The binder covers a patch of the molybdopterin synthase sulfur carrier subunit made mostly of strands and their adjoining loops. Two phenylalanines, an alanine and a tyrosine offer nonpolar surface, while a glutamine, a threonine, a glutamate and several arginines offer polar partners. The structures here are computed, and each verdict on binding is a prediction drawn from the modeled interface, with nothing measured.

Target sequence: MRILYFAWLRQRTGTGMEQVTLPEQVQTVGDLVEWLRTRSPGHARAFAELKTVRAAVNQTYVKLDHSVADGDEVAFFPPVTGG

The starting design is a helical minibinder of 94 residues: SSKNAKEEIKKSFKKFKKKAKEQREVIKSEEDFMAILEIMAANLIRKFADLGQKDPKAKNLYLKGAKIMLKFAKKKGFKDAVEQGKEKIKELEQ

Co-folded model of the target and the binder:
Amino acid sequence: MRILYFAWLRQRTGTGMEQVTLPEQVQTVGDLVEWLRTRSPGHARAFAELKTVRAAVNQTYVKLDHSVADGDEVAFFPPVTGG
Amino acid sequence: SSKNAKEEIKKSFKKFKKKAKEQREVIKSEEDFMAILEIMAANLIRKFADLGQKDPKAKNLYLKGAKIMLKFAKKKGFKDAVEQGKEKIKELEQ
């Protein structure tokens, strides 16, 4: 699986992209976020508040309950903050 | 070959436009749509740069395609796509 990070998520994780192999227990985008929080302090800070995280699977906007698989590309990006 | 690269570039732009139209119809938030469009732009620039690395004989065609998409990203104000795209184009030009 390829994971992309945009905006302040890129800054907090320290990378714009990484390649991972999904653990068997990771079945949704939400599961993926929970697992990613454990990779580093930067990842933990990036995913601290789920309401600030948007996701796309294979360039399609999805909610956190959407399924994921090892062949997918998942992009994380924040909502635009206040007008 | 050059013919294959031209066809791949044309196919990629056609797929980009089709995907953008589909996402426009289902995403109501302008913010969320523009975020998806930025992700798509960054991915297409990366795709062209990677293809140019793998096929030196078609490098200049893929570089041209990547620069067209970079110009689009600049026009839209896609700061992350522009930053990442510039890095990939610079790597290919070396």

Its second helix supplies much of the interface, with help from the first and fourth. Each candidate is made from the running best, which begins as the starting design, and its mutations carry forward only if it ranks higher.

## Candidate 1: A35M

Ala35, in the binder's second helix, rests against the target's Phe77. When A35M is applied, predicted binding stays about the same. Methionine reaches the target's Phe6 as well as Phe77, while the salt bridge from binder Glu87 to target Arg10 disappears. The flexible side chain seems to fit without a net benefit, so alanine stays.

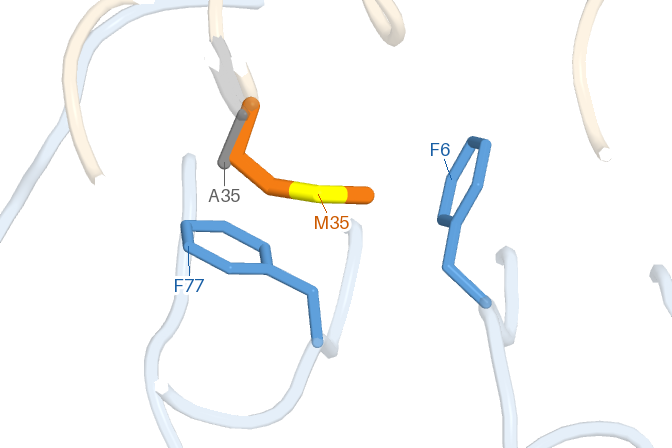
A35M beside target Phe6 and Phe77, with the old side chain in gray, the new one in orange and target residues in blue. Throughout, dashed lines are the polar contacts of just the one model drawn; a bond that most other predictions lack is treated as absent in the text.

## Candidate 2: K19Y

In the first helix, binder Lys19 lies against target Gln59 and hydrogen-bonds to Thr60. The K19Y variant's predicted affinity for the target decreases. It has no reliable modeled position on the target, so its contacts are unknown, but a rigid ring may be a poor substitute for a flexible chain along this polar loop.

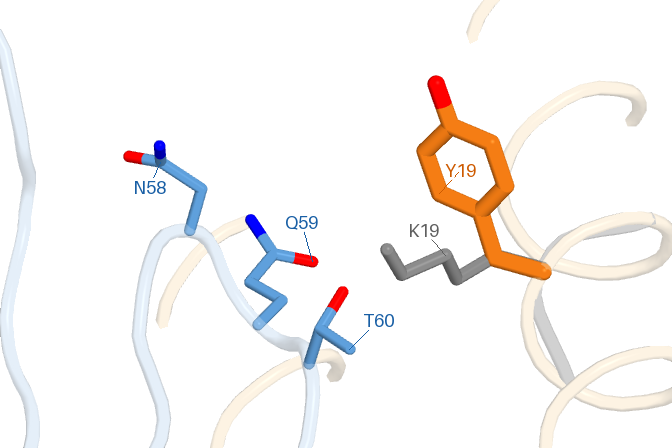
K19Y laid onto the earlier design's pose, near target Asn58, Gln59 and Thr60.

## Candidate 3: D32E and E83R

Binder Asp32 touches and hydrogen-bonds to target Tyr61, while binder Glu83 forms a salt bridge with target Arg10. With D32E and E83R in place, modeled binding is about the same as for the running best.

Glu32 preserves both interactions with Tyr61. Arg83 touches Arg10 but brings like charges together, and binder Gln23, Ile27 and Glu87 each lose a contact. The contacts do not explain why this costs so little. Neither mutation is kept.

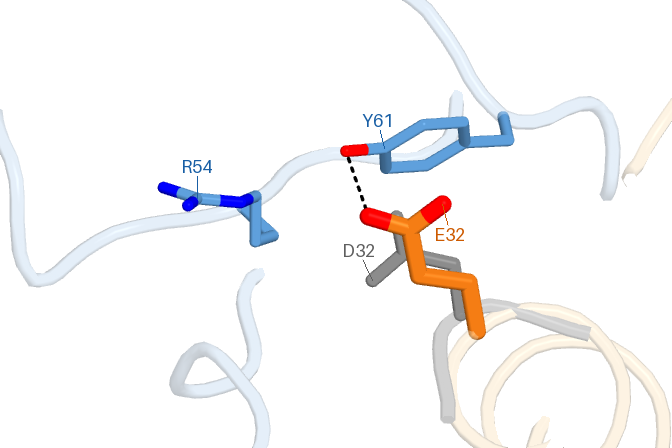
D32E with target Arg54 and Tyr61.

## Candidate 4: E31P and D80T

Binder Glu31 leans on target Val80. The binder's Asp80, in the fourth helix, touches target Phe6 and hydrogen-bonds to the backbone of Ala7. Compared with the running best, E31P and D80T together produce equivalent predicted binding and are not carried forward. Pro31 still meets Val80, and Thr80 still meets Phe6 without the backbone bond, which suggests that this bond is dispensable in this pairing.

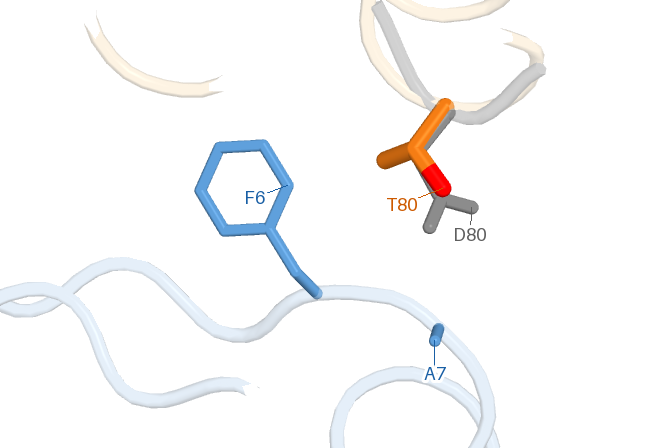
D80T with target Phe6 and Ala7.

## Candidate 5: R46K

Binder Arg46, in the second helix, forms a salt bridge with target Glu73 close to the target's positively charged Arg2. With R46K in place, the prediction is that the binder plausibly binds worse. No dependable pose emerges. Since lysine keeps the charge, arginine's reach and broad hydrogen-bonding tip may be what counts.

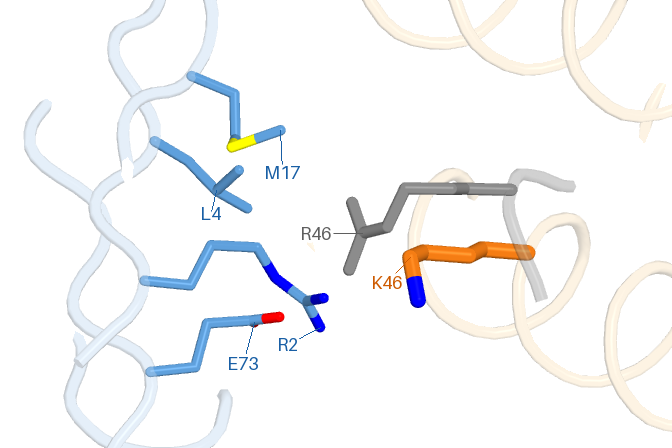
R46K among target Arg2, Leu4, Met17 and Glu73.

## Candidate 6: R46Q and E87D

These mutations alter two salt bridges, from binder Arg46 to target Glu73 and from binder Glu87 to target Arg10. When R46Q and E87D are applied, binding is expected to weaken. The modeled placement is uncertain. Losing Arg46 is a reasonable suspect given the lysine result, although the shorter acid at 87 could also contribute.

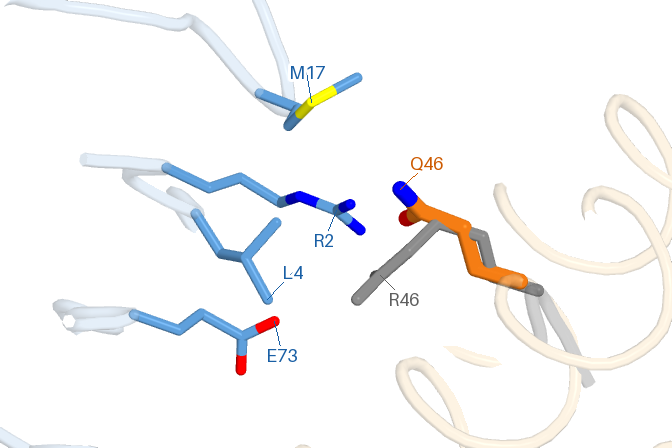
R46Q among target Arg2, Leu4, Met17 and Glu73.

## Candidate 7: D32N and I36A

Binder Asp32 hydrogen-bonds to target Tyr61, and binder Ile36, one helical turn along, sits against both Tyr61 and Phe77. The computed affinity of the variant carrying D32N and I36A falls. There is no trustworthy pose to inspect. Alanine probably leaves a gap beside the two rings, but that effect cannot be separated from the loss of charge at 32.

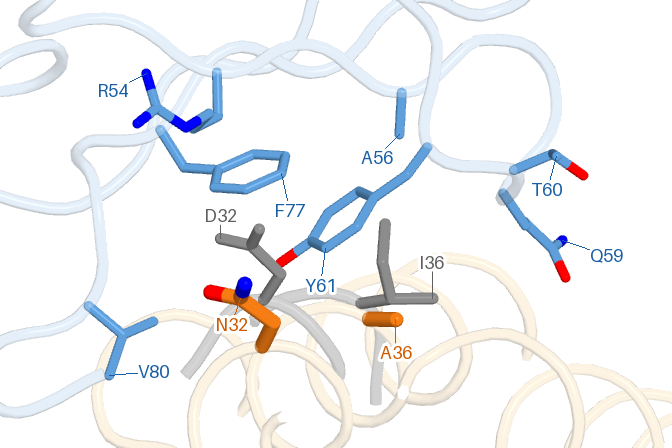
D32N and I36A with target residues including Arg54, Tyr61 and Phe77.

## Candidate 8: A42V

Binder Ala42, in the second helix, touches target Phe6. With A42V in place, predicted binding roughly matches that of the running best. Valine meets the same ring and finds no new partner, so there appears to be room for its extra carbons but little reward. Alanine stays.

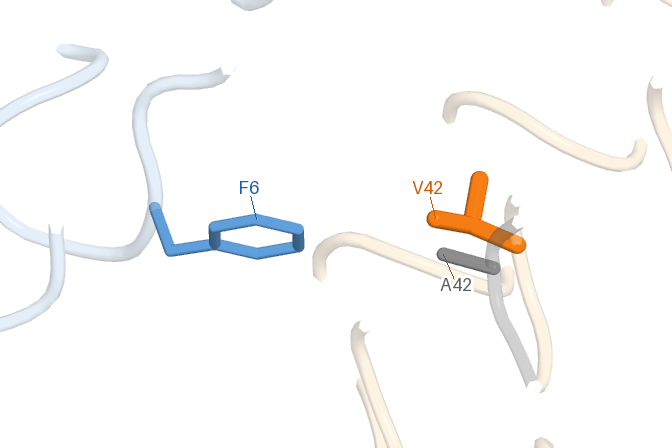
A42V beside target Phe6.

## Candidate 9: I36D

This time binder Ile36, which contacts target Tyr61 and Phe77, changes alone. Compared with the running best, I36D produces looser predicted binding. The variant cannot be placed with confidence. Burying a carboxylate against aromatic rings would mean stripping away its water, and the result agrees with the alanine-containing variant in suggesting a need for nonpolar bulk here.

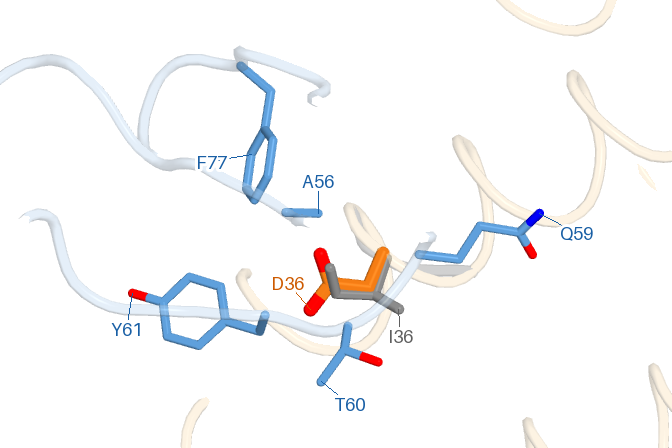
I36D laid onto the earlier design's pose, with target residues including Tyr61 and Phe77.

## Candidate 10: D80L

Binder Asp80 contacts target Phe6 and the backbone of Ala7. With D80L in place, the binder plausibly holds the target less well, according to the prediction. Its pose is unresolved. The missing hydrogen bond is unlikely to be the whole reason, because the threonine variant manages without it. Leucine may be too bulky or too nonpolar for this spot.

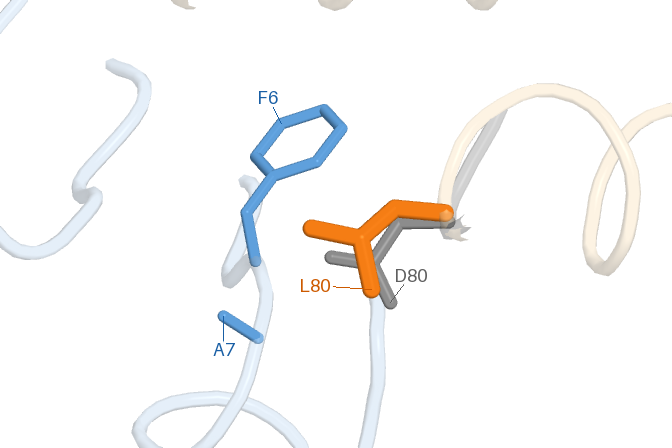
D80L laid onto the earlier design's pose, beside target Phe6 and Ala7.

## Candidate 11: D32Y and D80W

Aromatic rings replace two binder aspartates, Asp32 at target Tyr61 and Asp80 at target Phe6 and Ala7. When D32Y and D80W are applied, the modeled interaction weakens. No convincing arrangement of the complex results. Either ring could crowd a site that suits a smaller polar group, and the pair does not reveal which matters more.

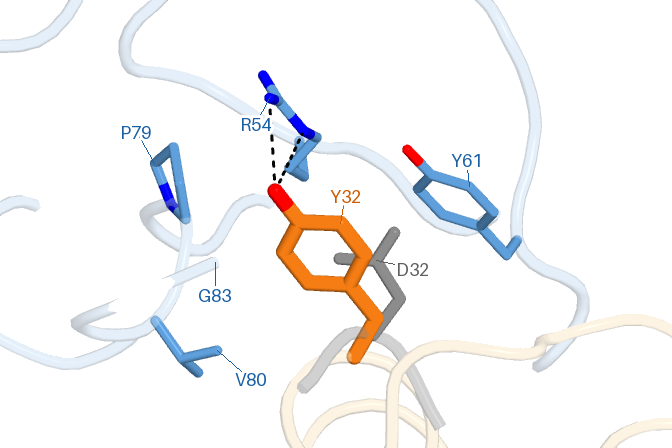
D32Y with target residues including Arg54, Tyr61 and Val80.

## Candidate 12: E31G

Binder Glu31 sits early in the second helix, against target Val80. The E31G variant's predicted affinity increases, and it becomes the running best. Gly31 only grazes Val80, so added contact does not explain the gain. Removing a charged side chain from beside a nonpolar loop residue may help. Proline, tried alongside D80T, also removes the charge but brings no gain, so small size or backbone freedom may matter too.

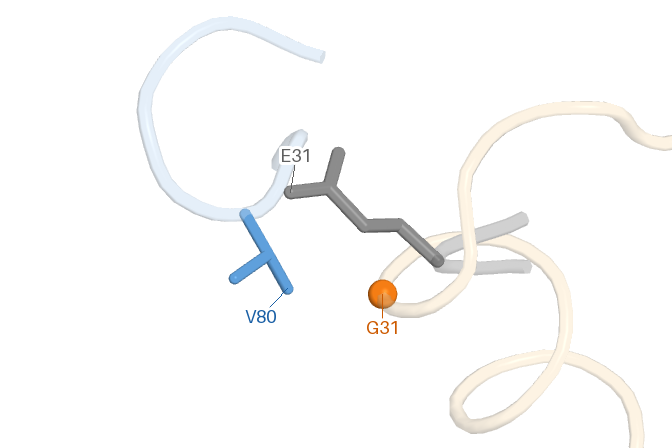
E31G beside target Val80.

## Candidate 13: A35L

In the running best, which now carries Gly31, binder Ala35 still rests on target Phe77. With A35L in place, predicted binding is far weaker. The model offers no reliable pose. Size alone is an incomplete explanation, since methionine is tolerated in the starting design. Leucine's branched end may be unable to bend away from the target as an unbranched chain can.

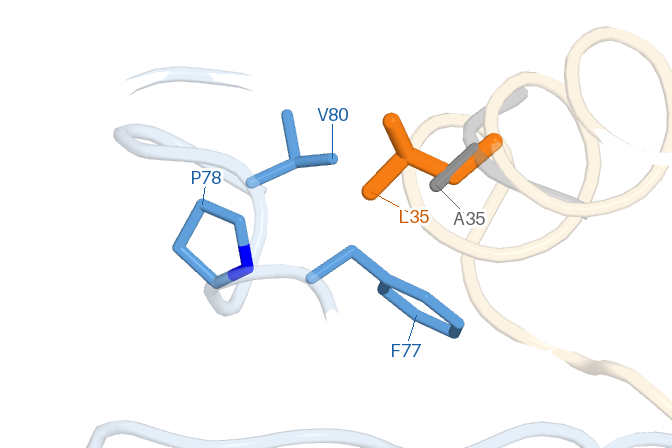
A35L with target Phe77, Pro78 and Val80.

## Candidate 14: A35I

Isoleucine is next to replace binder Ala35 against target Phe77. Relative to the running best, A35I produces looser computed binding, though the drop is smaller than with leucine. Its contacts cannot be read with confidence. Both results fit a tight space that accommodates branching poorly, with the caveat that methionine was tried before Gly31 was present.

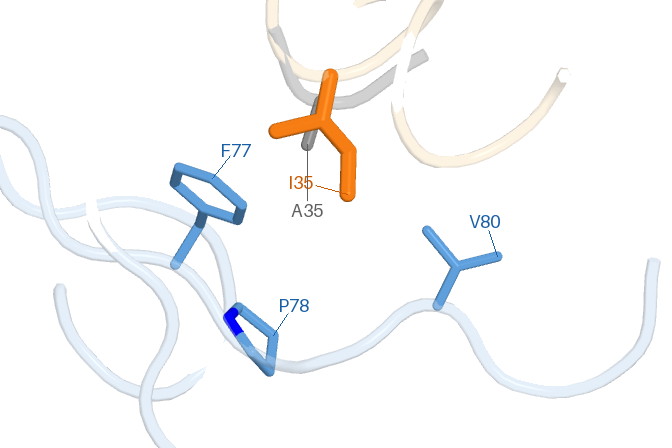
A35I with target Phe77, Pro78 and Val80.

## Candidate 15: D32G

Binder Asp32 both touches and hydrogen-bonds to target Tyr61. With D32G in place, the binder is predicted to be a plausibly poorer partner. Gly32 makes no lasting contact with the target. Unlike its neighbor at 31, this side chain appears to do useful work, and a second consecutive glycine may also loosen the helix.

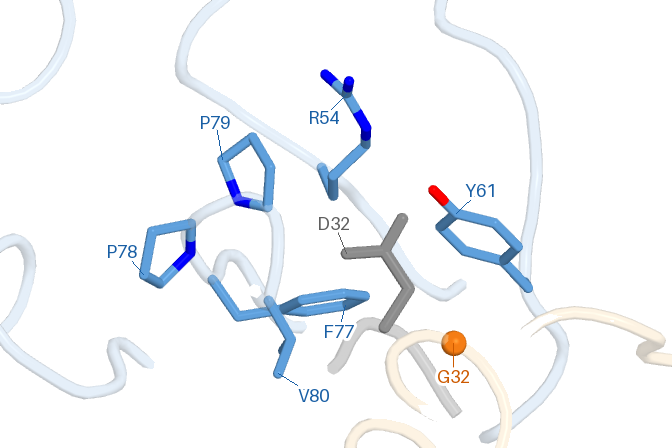
D32G with target residues including Arg54, Tyr61 and Phe77.

## Candidate 16: G31E and M40G

Binder Gly31 brushes target Val80, and binder Met40 lies against target Gln59. The predicted affinity of the variant with G31E and M40G decreases. Its position on the target is uncertain. Restoring glutamate undoes a favorable mutation, while glycine at 40 removes a contacting side chain from within the helix, so either or both may be responsible.

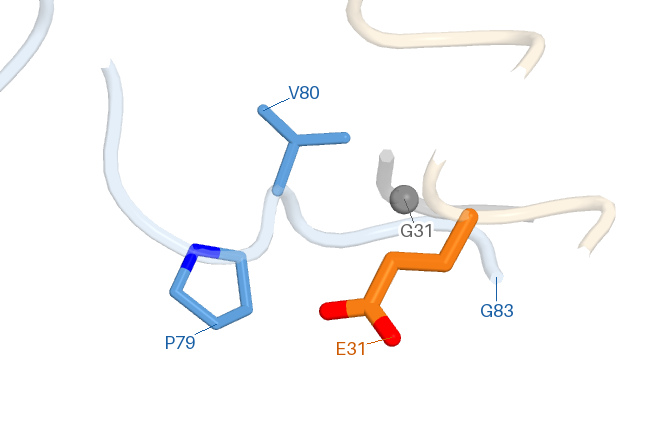
G31E with target Pro79, Val80 and Gly83.

## Candidate 17: I39V and N43H

Binder Ile39 covers target Phe6, Ala75 and Phe77. One turn along, binder Asn43 touches target Gln59 and hydrogen-bonds to Glu73. When I39V and N43H are applied, binding is expected to strengthen greatly, and this candidate becomes the running best.

Val39 keeps the nonpolar partners and adds Gln59. His43 lies against Gln59 and hydrogen-bonds to both it and Glu73, while binder Lys19 gains packing against target Thr60. Histidine bridging two polar partners is an attractive explanation, but neither mutation is tested alone.

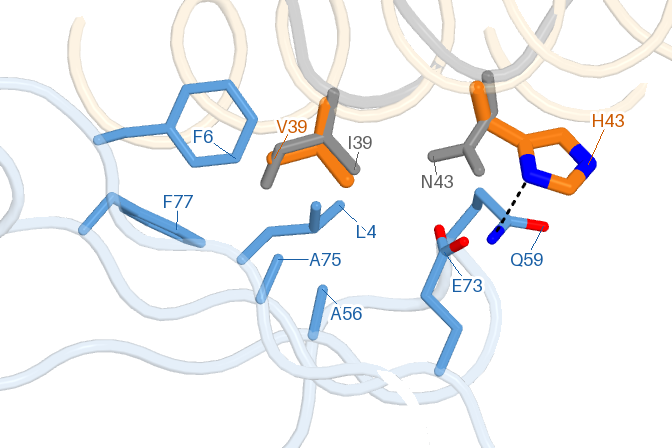
I39V and N43H with target residues including Phe6, Gln59, Glu73 and Phe77.

## Candidate 18: K19Q and V39I

Binder Lys19 now lies along target Gln59 and Thr60, hydrogen-bonding to Thr60 and the backbone of Asn58. Binder Val39 touches target Phe6, Gln59, Ala75 and Phe77. The variant with K19Q and V39I maintains about the same predicted affinity and is not kept.

Gln19 bonds to the backbone of Gln59 instead, and Ile39 retains valine's partners. Binder Ala42 and Arg46 lose their packing against target Phe6 and Arg2, respectively. A flexible polar side chain may serve at 19 where tyrosine does not.

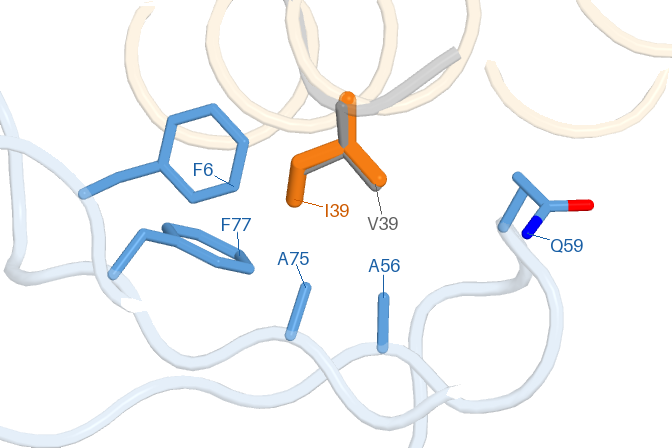
V39I with target Phe6, Ala56, Gln59, Ala75 and Phe77.

## Candidate 19: V39I and Q84M

Binder Val39 again starts against target Phe6, Gln59, Ala75 and Phe77. Binder Gln84, in the fourth helix, only skims target Leu4, Tyr5 and Gly16. With V39I and Q84M in place, predicted binding is stronger than for the running best, and both mutations carry forward.

Ile39 keeps the same partners, while Met84 settles against Phe6 and Gly16. Binder Asp32 gains contact with Phe77, and binder Ala42 loses contact with Phe6. Methionine's nonpolar packing seems the likelier source of the gain, although no variant isolates it.

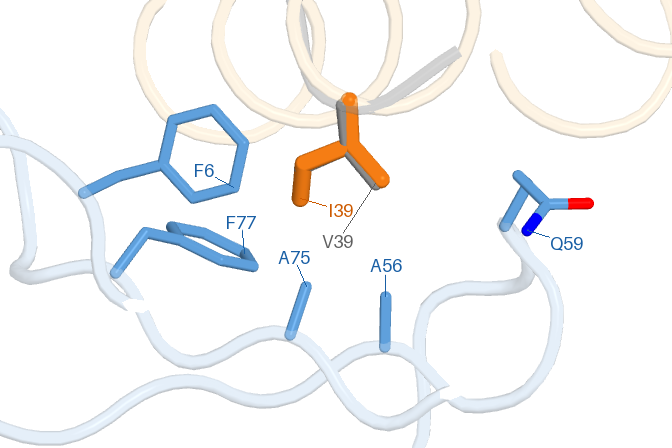
V39I amid target Phe6, Ala56, Gln59, Ala75 and Phe77.

## The overall best

Candidate 19 ranks highest, with predicted binding far better than that of the starting design and a confidently modeled interface. Position 39 is back to isoleucine, so the net mutations are E31G, N43H and Q84M.

Final sequence: SSKNAKEEIKKSFKKFKKKAKEQREVIKSEGDFMAILEIMAAHLIRKFADLGQKDPKAKNLYLKGAKIMLKFAKKKGFKDAVEMGKEKIKELEQ

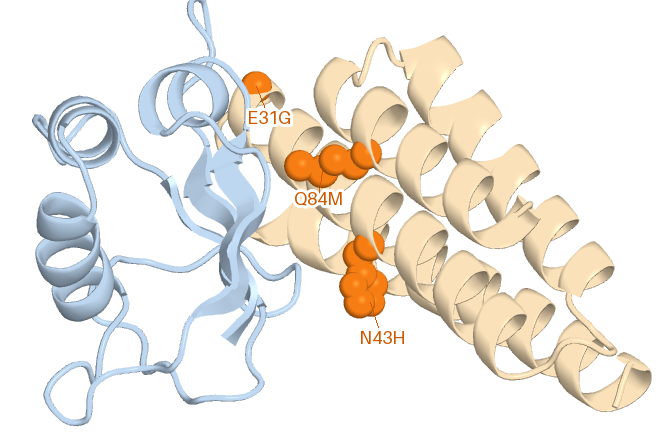
The whole final complex, with the target in pale blue, the binder in pale orange and side chains that differ from the start as orange spheres.

## What this target wants

The predictions favor a nonpolar core over the target's Phe6, Tyr61, Ala75 and Phe77. The binder supplies it with Ile36, isoleucine or valine at 39, and a small Ala35. In the best design, Met84 adds cover on Phe6 and Met40 lies against target Gln59.

Around that core, they favor well-matched polar groups. Binder Asp32 pairs with target Tyr61 and Arg54, binder His43 with target Gln59, and binder Arg46 with target Glu73. Binder position 19 suits a flexible hydrogen-bond donor, position 80 a small polar residue, and position 31 glycine. The salt bridges from binder positions 83 and 87 to target Arg10 appear more negotiable.

On the binder, the predictions argue against leucine or isoleucine at 35, aspartate at 36, tyrosine at 19, bulky nonpolar groups at 80 and removing the side chain at 32. They also argue against replacing Arg46, even with a lysine of the same charge.